Engineer: What is the target, and where does the binder sit?

Analyst: It is a phage gp6-like head-tail connector protein from Macrococcus, possibly just one domain. The binder, a nanobody, covers a mostly helical surface and an adjoining loop. All structures and outcomes here come from prediction, not measurement, and real binding may differ.

Engineer: The target sequence is: MELEKVKTWLKIDGPDFDDEILDLISEAQSELLLSGVPNVEETDPAYPLYRKALKYIITRDFESRGMEDVEDKTLTSLVLKLKASVGS

The starting nanobody, numbered sequentially along its chain, is: QVQLQESGGGLVQAGGSLRLSCAASGRTSSINATGWFRQAPGKEREFVAAILRRDGRTNYADSVKGRFTISRDNAKNTVYLQMNSLKPEDTAVYYCAANASRPYRPAEYYWGQGTQVTVSS

The two are predicted to dock like this:
């Protein structure tokens, strides 16, 4: 997941938020690892779903800064689909 | 770059205990999360447990909850998996994996070589 691609997703220009965006990427990858989903290689058929999960987490956390303790049914569904796809 | 080395595997009787270690070297301060996975013969690799560096939050696979405990020693750059009440179905190669930050690039994943755990009945 490249920094510039994430900046495009979030509609951010220039370097002012680079450190915050790198933190969001790292946090999203760590959240997926904690859920049992390790890194998925770009050549893996599950990669589009993995990227979608990262985009979802990054966007959620960027837009909802300070909101927590809410069960995230969307993320749970994506994780379950990822576990099924990586296994196949 | 980060390098991970597992140790502590071996042969143990059912009901016994083992402690696995995942020692990290290199840019260890960049590690954000460490997890344990296992793979038994003829089965897919499965998640066992993970721990976040920042707040120490943990998660476990349902099959090991209450029996396994993940912990860390930051001074030694080592993550542990304490395995109690071992069962024959815990027999597998255990791998540690870490997610580590890089400047201007997404975090990179590192895997250890694995350590064998065999639980005899």
């Amino acid at each position: 997941m490249e920094l510039e691609k994430v900046k495009t997703w979030l509609k951010i220009d220039g370097p002012d938020f680079d450190d915050e965006i790198l933190d969001l990427i790292s946090e999203a990858q760590s959240e997926l690892l904690l859920s049992g989903v390790p890194n998925v290689e770009e050549t893996d058929p599950a990669y589009p779903l993995y990227r979608k999960a990262l985009k979802y987490i990054i966007t959620r956390d960027f837009e909802s800064r300070g909101m927590e303790d809410v069960e995230d049914k969307t993320l749970t569904s994506l994780v379950l689909k990822l576990k099924a796809s990586v296994g196949s | 770059q980060v390098q991970l080395q597992e140790s502590g595997g071996g042969l143990v009787q059912a009901g016994g205990s083992l402690r696995l270690s995942c020692a990290a070297s290199g840019r260890t301060s960049s590690i954000n999360a460490t997890g344990w996975f296992r793979q038994a013969p003829g089965k897919e690799r499965e998640f066992v447990a993970a721990i976040l560096r920042r707040d120490g939050r943990t998660n476990y696979a349902d099959s090991v909850k209450g029996r396994f405990t993940i912990s860390r020693d930051n001074a030694k750059n080592t993550v542990y998996l304490q395995m109690n009440s071992l069962k024959p179905e815990d027999t597998a190669v255990y791998y540690c994996a870490a997610n580590a930050s890089r400047p201007y690039r997404p975090a990179e994943y590192y895997w250890g070589q694995g350590t064998q755990v065999t639980v005899s009945s």

What happens with alanine 97 to glutamate, in CDR3?

Analyst: Ala97 has no steady target contact. The replacement is predicted to stabilize the complex and is kept. Glu97 rests against the target's Pro38 and hydrogen-bonds to its Asn39 backbone, probably because the longer side chain can reach that loop. The binder's Tyr109 also trades contacts with target Leu33 and Pro38 for a hydrogen bond to target Tyr50.

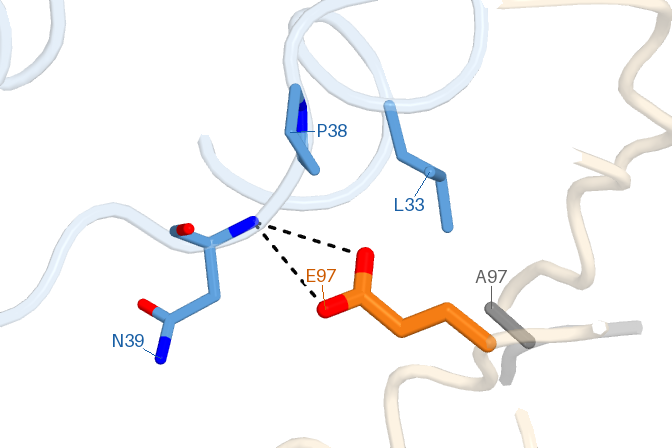
Alanine 97 to glutamate, with the old side chain gray, the new one orange, and target Leu33, Pro38 and Asn39 blue. Here and below, any dashes link polar atoms that lie close in one sampled model; some don't hold up in repeat predictions, and the text doesn't count them.

Engineer: What about tyrosine 109 to glutamate, also in CDR3?

Analyst: Besides bonding to Tyr50, Tyr109 lies against the target's Gln29 and Asn39. This variant comes out far behind in the prediction, with no reliable placement on the target. Glutamate probably cannot replace the ring's broad surface, and its charge may repel the binder's Glu97.

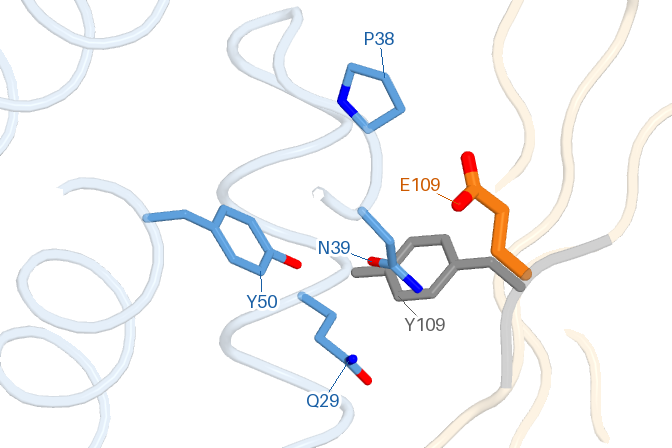
Tyrosine 109 to glutamate, with target Gln29, Pro38, Asn39 and Tyr50.

Engineer: And glycine 35 to valine, in CDR1?

Analyst: Gly35 only grazes the target's Leu33. With valine, the nanobody is predicted to bind much worse, and its position becomes uncertain. There may be no room for a branched side chain.

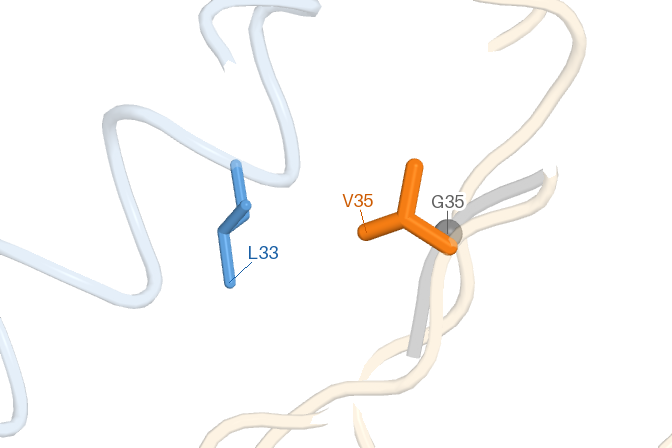
Glycine 35 to valine, beside target Leu33.

Engineer: How does asparagine 99 to leucine fare in CDR3?

Analyst: In the best design so far, Asn99 only brushes the target's Gln29, Ser30 and Leu33. Leucine comes out ahead in the prediction and is carried forward. It packs against Gln29 and Ser30, although the binder's Asn32 loses its hydrogen bond to target Ser26. Even polar residues offer carbon surface, which leucine seems to cover better.

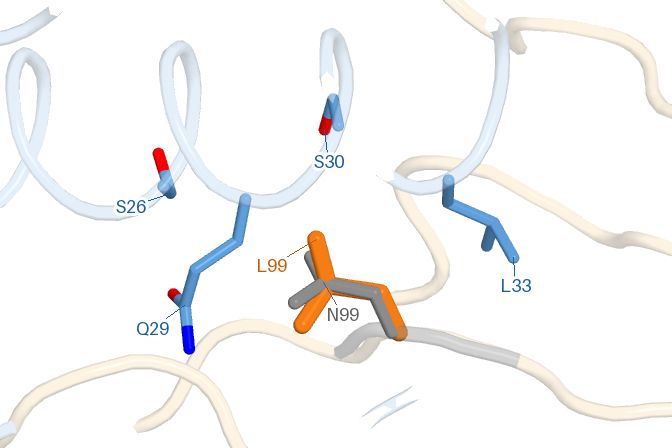
Asparagine 99 to leucine, with target Ser26, Gln29, Ser30 and Leu33.

Engineer: Then leucine 99 to aspartate?

Analyst: That gives up the leucine lying on target Gln29 and Ser30, and is predicted to destabilize the complex severely. No dependable binding arrangement emerges. Aspartate offers less nonpolar surface, and shielding its charge from water is probably costly.

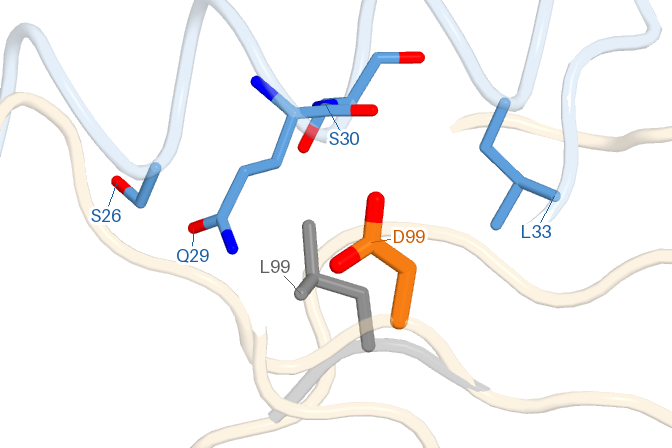
Leucine 99 to aspartate, laid onto the earlier design's pose, with target Ser26, Gln29, Ser30 and Leu33.

Engineer: What does leucine 52 to phenylalanine do in CDR2?

Analyst: Leu52 sits against the target's Ser30 and Leu34. The variant is predicted to bind far worse. Phenylalanine touches the same pair, and the binder's Ala107 gains contact with target Ser26, so the contacts do not explain the drop. The rigid ring may fit awkwardly.

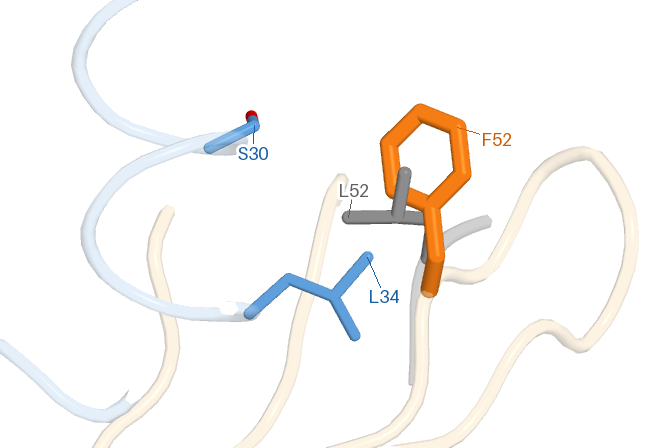
Leucine 52 to phenylalanine, with target Ser30 and Leu34.

Engineer: And alanine 33 to glycine, in CDR1?

Analyst: The binder's Ala33 makes only glancing contact with target Ser30 and Leu33. The prediction is essentially unchanged, so alanine stays. Glycine still skims Leu33, and the methyl group apparently contributes little.

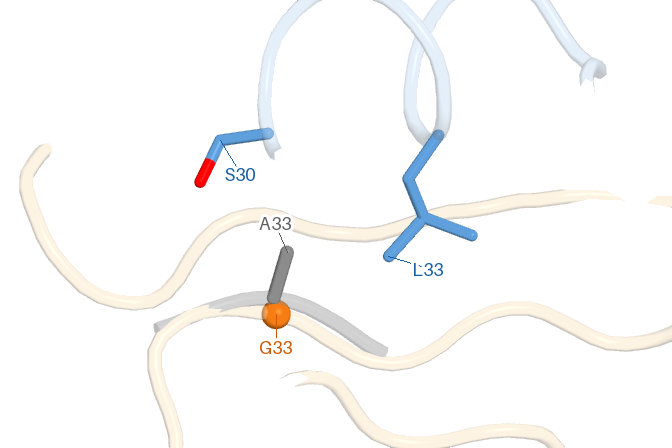
Alanine 33 to glycine, with target Ser30 and Leu33.

Engineer: What about arginine 105 to isoleucine, in CDR3?

Analyst: Arg105 hardly reaches the target's Leu22. This variant is predicted to bind better and becomes the best design so far. Isoleucine makes equally little contact, but neighboring Tyr104 now leans on target Asp19 and hydrogen-bonds to it through the backbone, while the binder's Pro106 leaves target Ile25. The benefit is probably indirect, through the shape of CDR3.

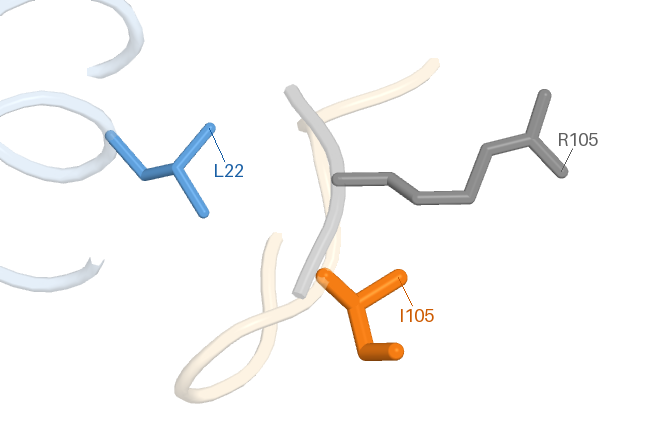
Arginine 105 to isoleucine, near target Leu22.

Engineer: How about tyrosine 109 to proline?

Analyst: Tyr109 still touches target Gln29 and Asn39 and bonds to Tyr50. Proline comes out behind in the prediction, keeping only the Asn39 contact. The binder's Ala50 and Leu99 pick up target Leu33, and Pro106 regains Ile25, but Leu99 loses Ser30 and Tyr104 loses Asp19. Without the aromatic ring, CDR3 seems to settle differently.

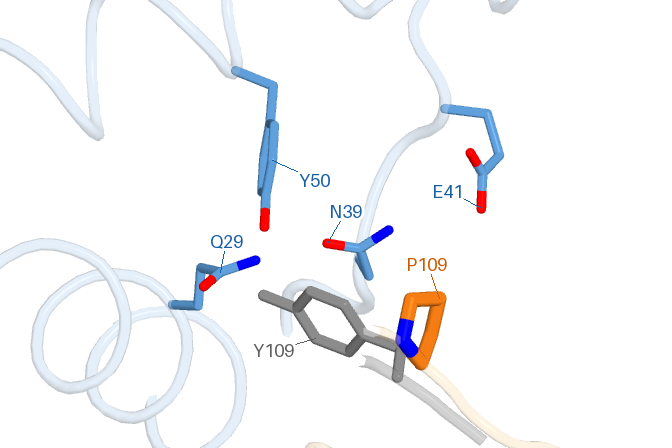
Tyrosine 109 to proline, with target Gln29, Asn39, Glu41 and Tyr50.

Engineer: And leucine 52 to isoleucine?

Analyst: This replaces the leucine on target Ser30 and Leu34. The two designs come out about level in the prediction, and leucine remains. Isoleucine keeps both contacts, suggesting that an aliphatic side chain of this size fits where phenylalanine does not.

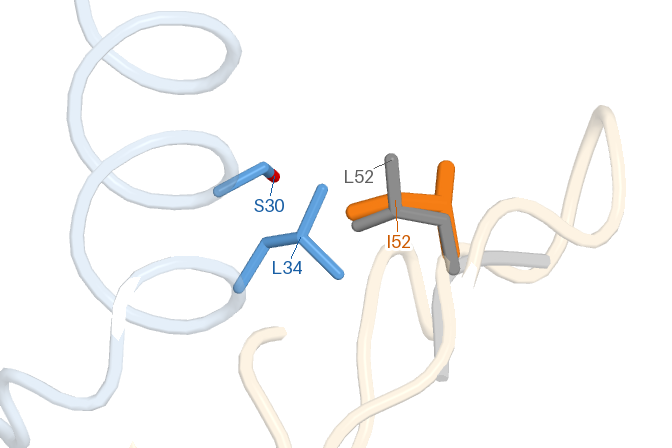
Leucine 52 to isoleucine, with target Ser30 and Leu34.

Engineer: What happens with asparagine 59 to leucine, in CDR2?

Analyst: Asn59 touches the target's Leu34 and hydrogen-bonds to its backbone. The replacement is predicted to destabilize the complex greatly, leaving no trustworthy pose. Leucine is similar in size but its side chain cannot hydrogen-bond, so that bond is probably an important anchor.

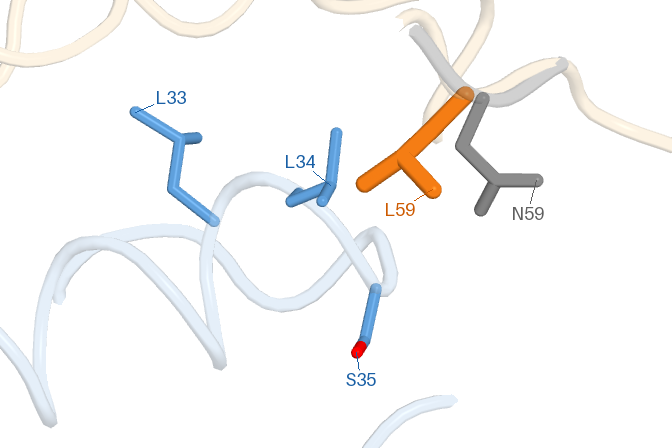
Asparagine 59 to leucine, laid onto the earlier design's pose, with target Leu33, Leu34 and Ser35.

Engineer: And isoleucine 105 to tryptophan?

Analyst: Ile105 is only just in contact with target Leu22. With tryptophan, predicted binding is worse. The large ring gets no firmer hold on Leu22, and the binder's Tyr104 loses both interactions with target Asp19. Again, this position seems to act through its neighbor.

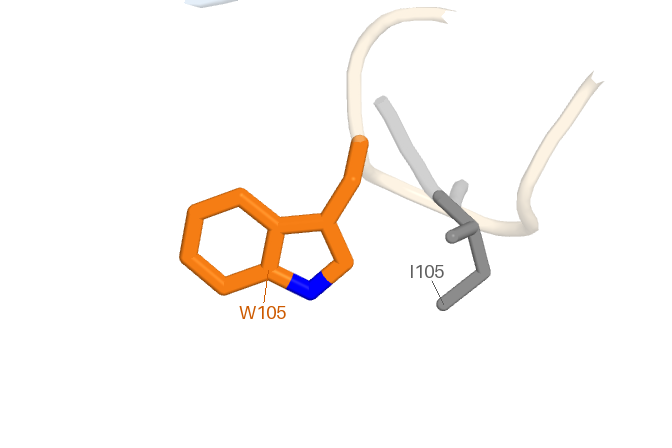
Isoleucine 105 to tryptophan, with the old binder laid onto the new pose and no target residue close enough to draw.

Engineer: What about alanine 33 to asparagine?

Analyst: The binder's Ala33 sits lightly by target Ser30 and Leu33. Asparagine falls far behind in the prediction, and the nanobody finds no convincing placement. Since glycine is tolerated, the likely problem is added bulk, perhaps compounded by polarity.

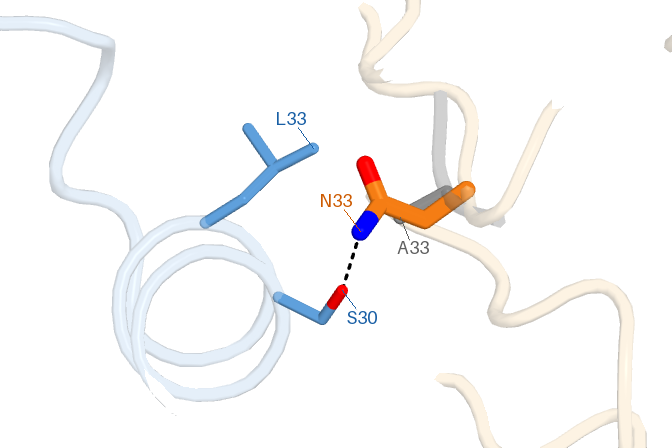
Alanine 33 to asparagine, with target Ser30 and Leu33.

Engineer: How does tyrosine 109 to serine compare?

Analyst: It removes the ring that meets target Gln29, Asn39 and Tyr50, and is predicted to destabilize the complex. Serine retains only Asn39. As with proline, the binder's Ala50 and Leu99 gain target Leu33, while its Ser30 contact through Leu99 and its Asp19 contacts disappear. A new backbone hydrogen bond from Ala107 to target Gln29 does not compensate. Tyrosine's reach probably matters, beyond simply having a hydroxyl.

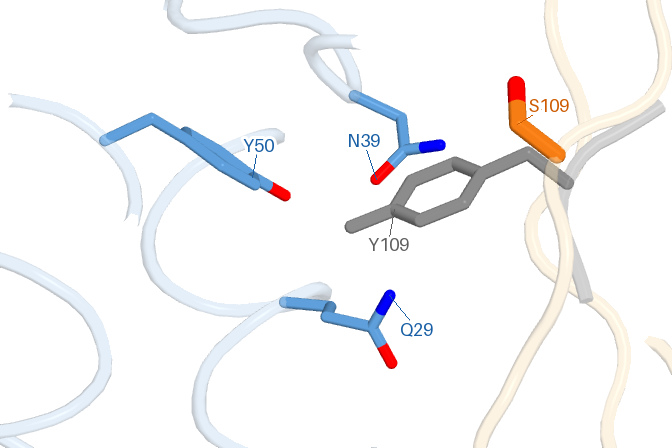
Tyrosine 109 to serine, with target Gln29, Asn39 and Tyr50.

Engineer: And tyrosine 104 to methionine, in CDR3?

Analyst: Tyr104 rests on target Asp19 and makes a backbone hydrogen bond to it. Predicted binding is about the same, so tyrosine stays. Methionine preserves both interactions, which suggests that the ring is dispensable here.

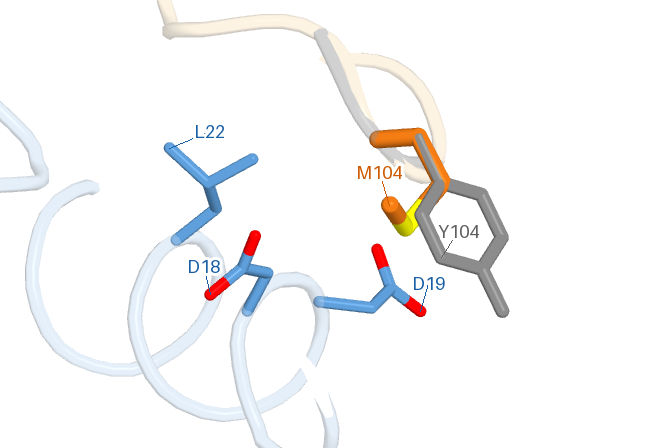
Tyrosine 104 to methionine, with target Asp18, Asp19 and Leu22.

Engineer: What about alanine 33 to tyrosine?

Analyst: The binder's Ala33 scarcely meets target Ser30 and Leu33. This variant is predicted to bind much worse. Tyr33 presses on target Leu33, as Leu99 and Tyr109 now do, but framework Phe37 loses target Leu33, Gly36 and Pro38. The ring probably wedges the framework away, consistent with this position needing to stay small.

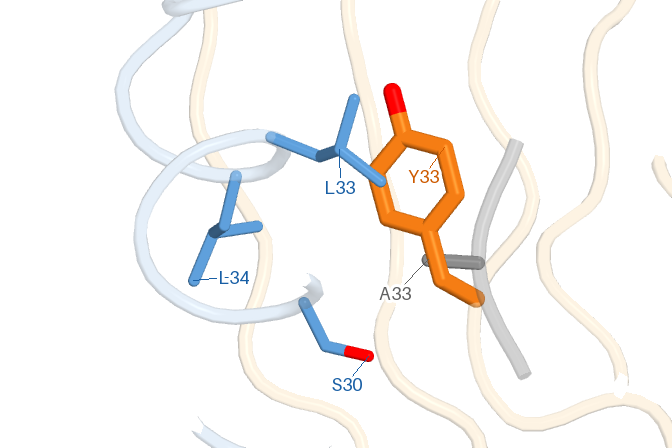
Alanine 33 to tyrosine, with target Ser30, Leu33 and Leu34.

Engineer: Which design is best overall?

Analyst: The one combining alanine 97 to glutamate, asparagine 99 to leucine and arginine 105 to isoleucine. It comes out far ahead of the start in the prediction, with moderate confidence in the interface. Its sequence is: QVQLQESGGGLVQAGGSLRLSCAASGRTSSINATGWFRQAPGKEREFVAAILRRDGRTNYADSVKGRFTISRDNAKNTVYLQMNSLKPEDTAVYYCEALASRPYIPAEYYWGQGTQVTVSS

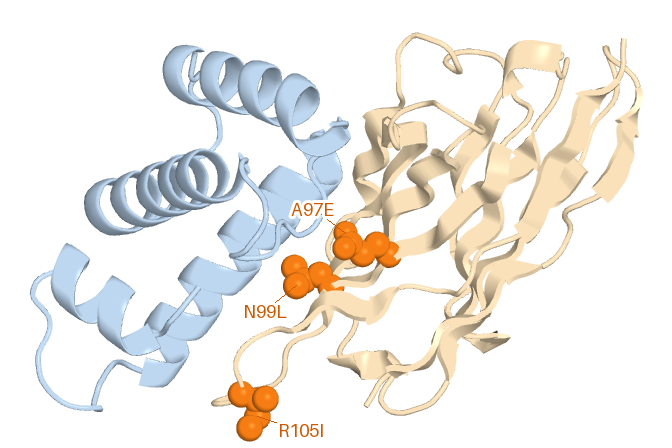
The final complex, with the target pale blue, the binder pale orange, and side chains that differ from the start as orange spheres.

Engineer: What does this target want from a binder?

Analyst: The predictions favor nonpolar cover on the helix, held by well-placed hydrogen bonds. That means leucine at binder position 99 against target Gln29 and Ser30, leucine or isoleucine at 52 against Ser30 and Leu34, and asparagine at 59 bonding to the Leu34 backbone. Glutamate at 97 and tyrosine at 109 engage the target's Pro38, Asn39 and Tyr50, while framework Phe37, Phe47 and Trp111 cover its Gly36 and Pro38. Tyrosine or methionine at 104 reaches target Asp19, apparently helped by isoleucine at 105.

The predictions disfavor enlarging the binder's Ala33 or Gly35, placing bulky rings at 52 or 105, putting acidic side chains at 99 or 109, shortening Tyr109, and giving up the hydrogen bond at 59.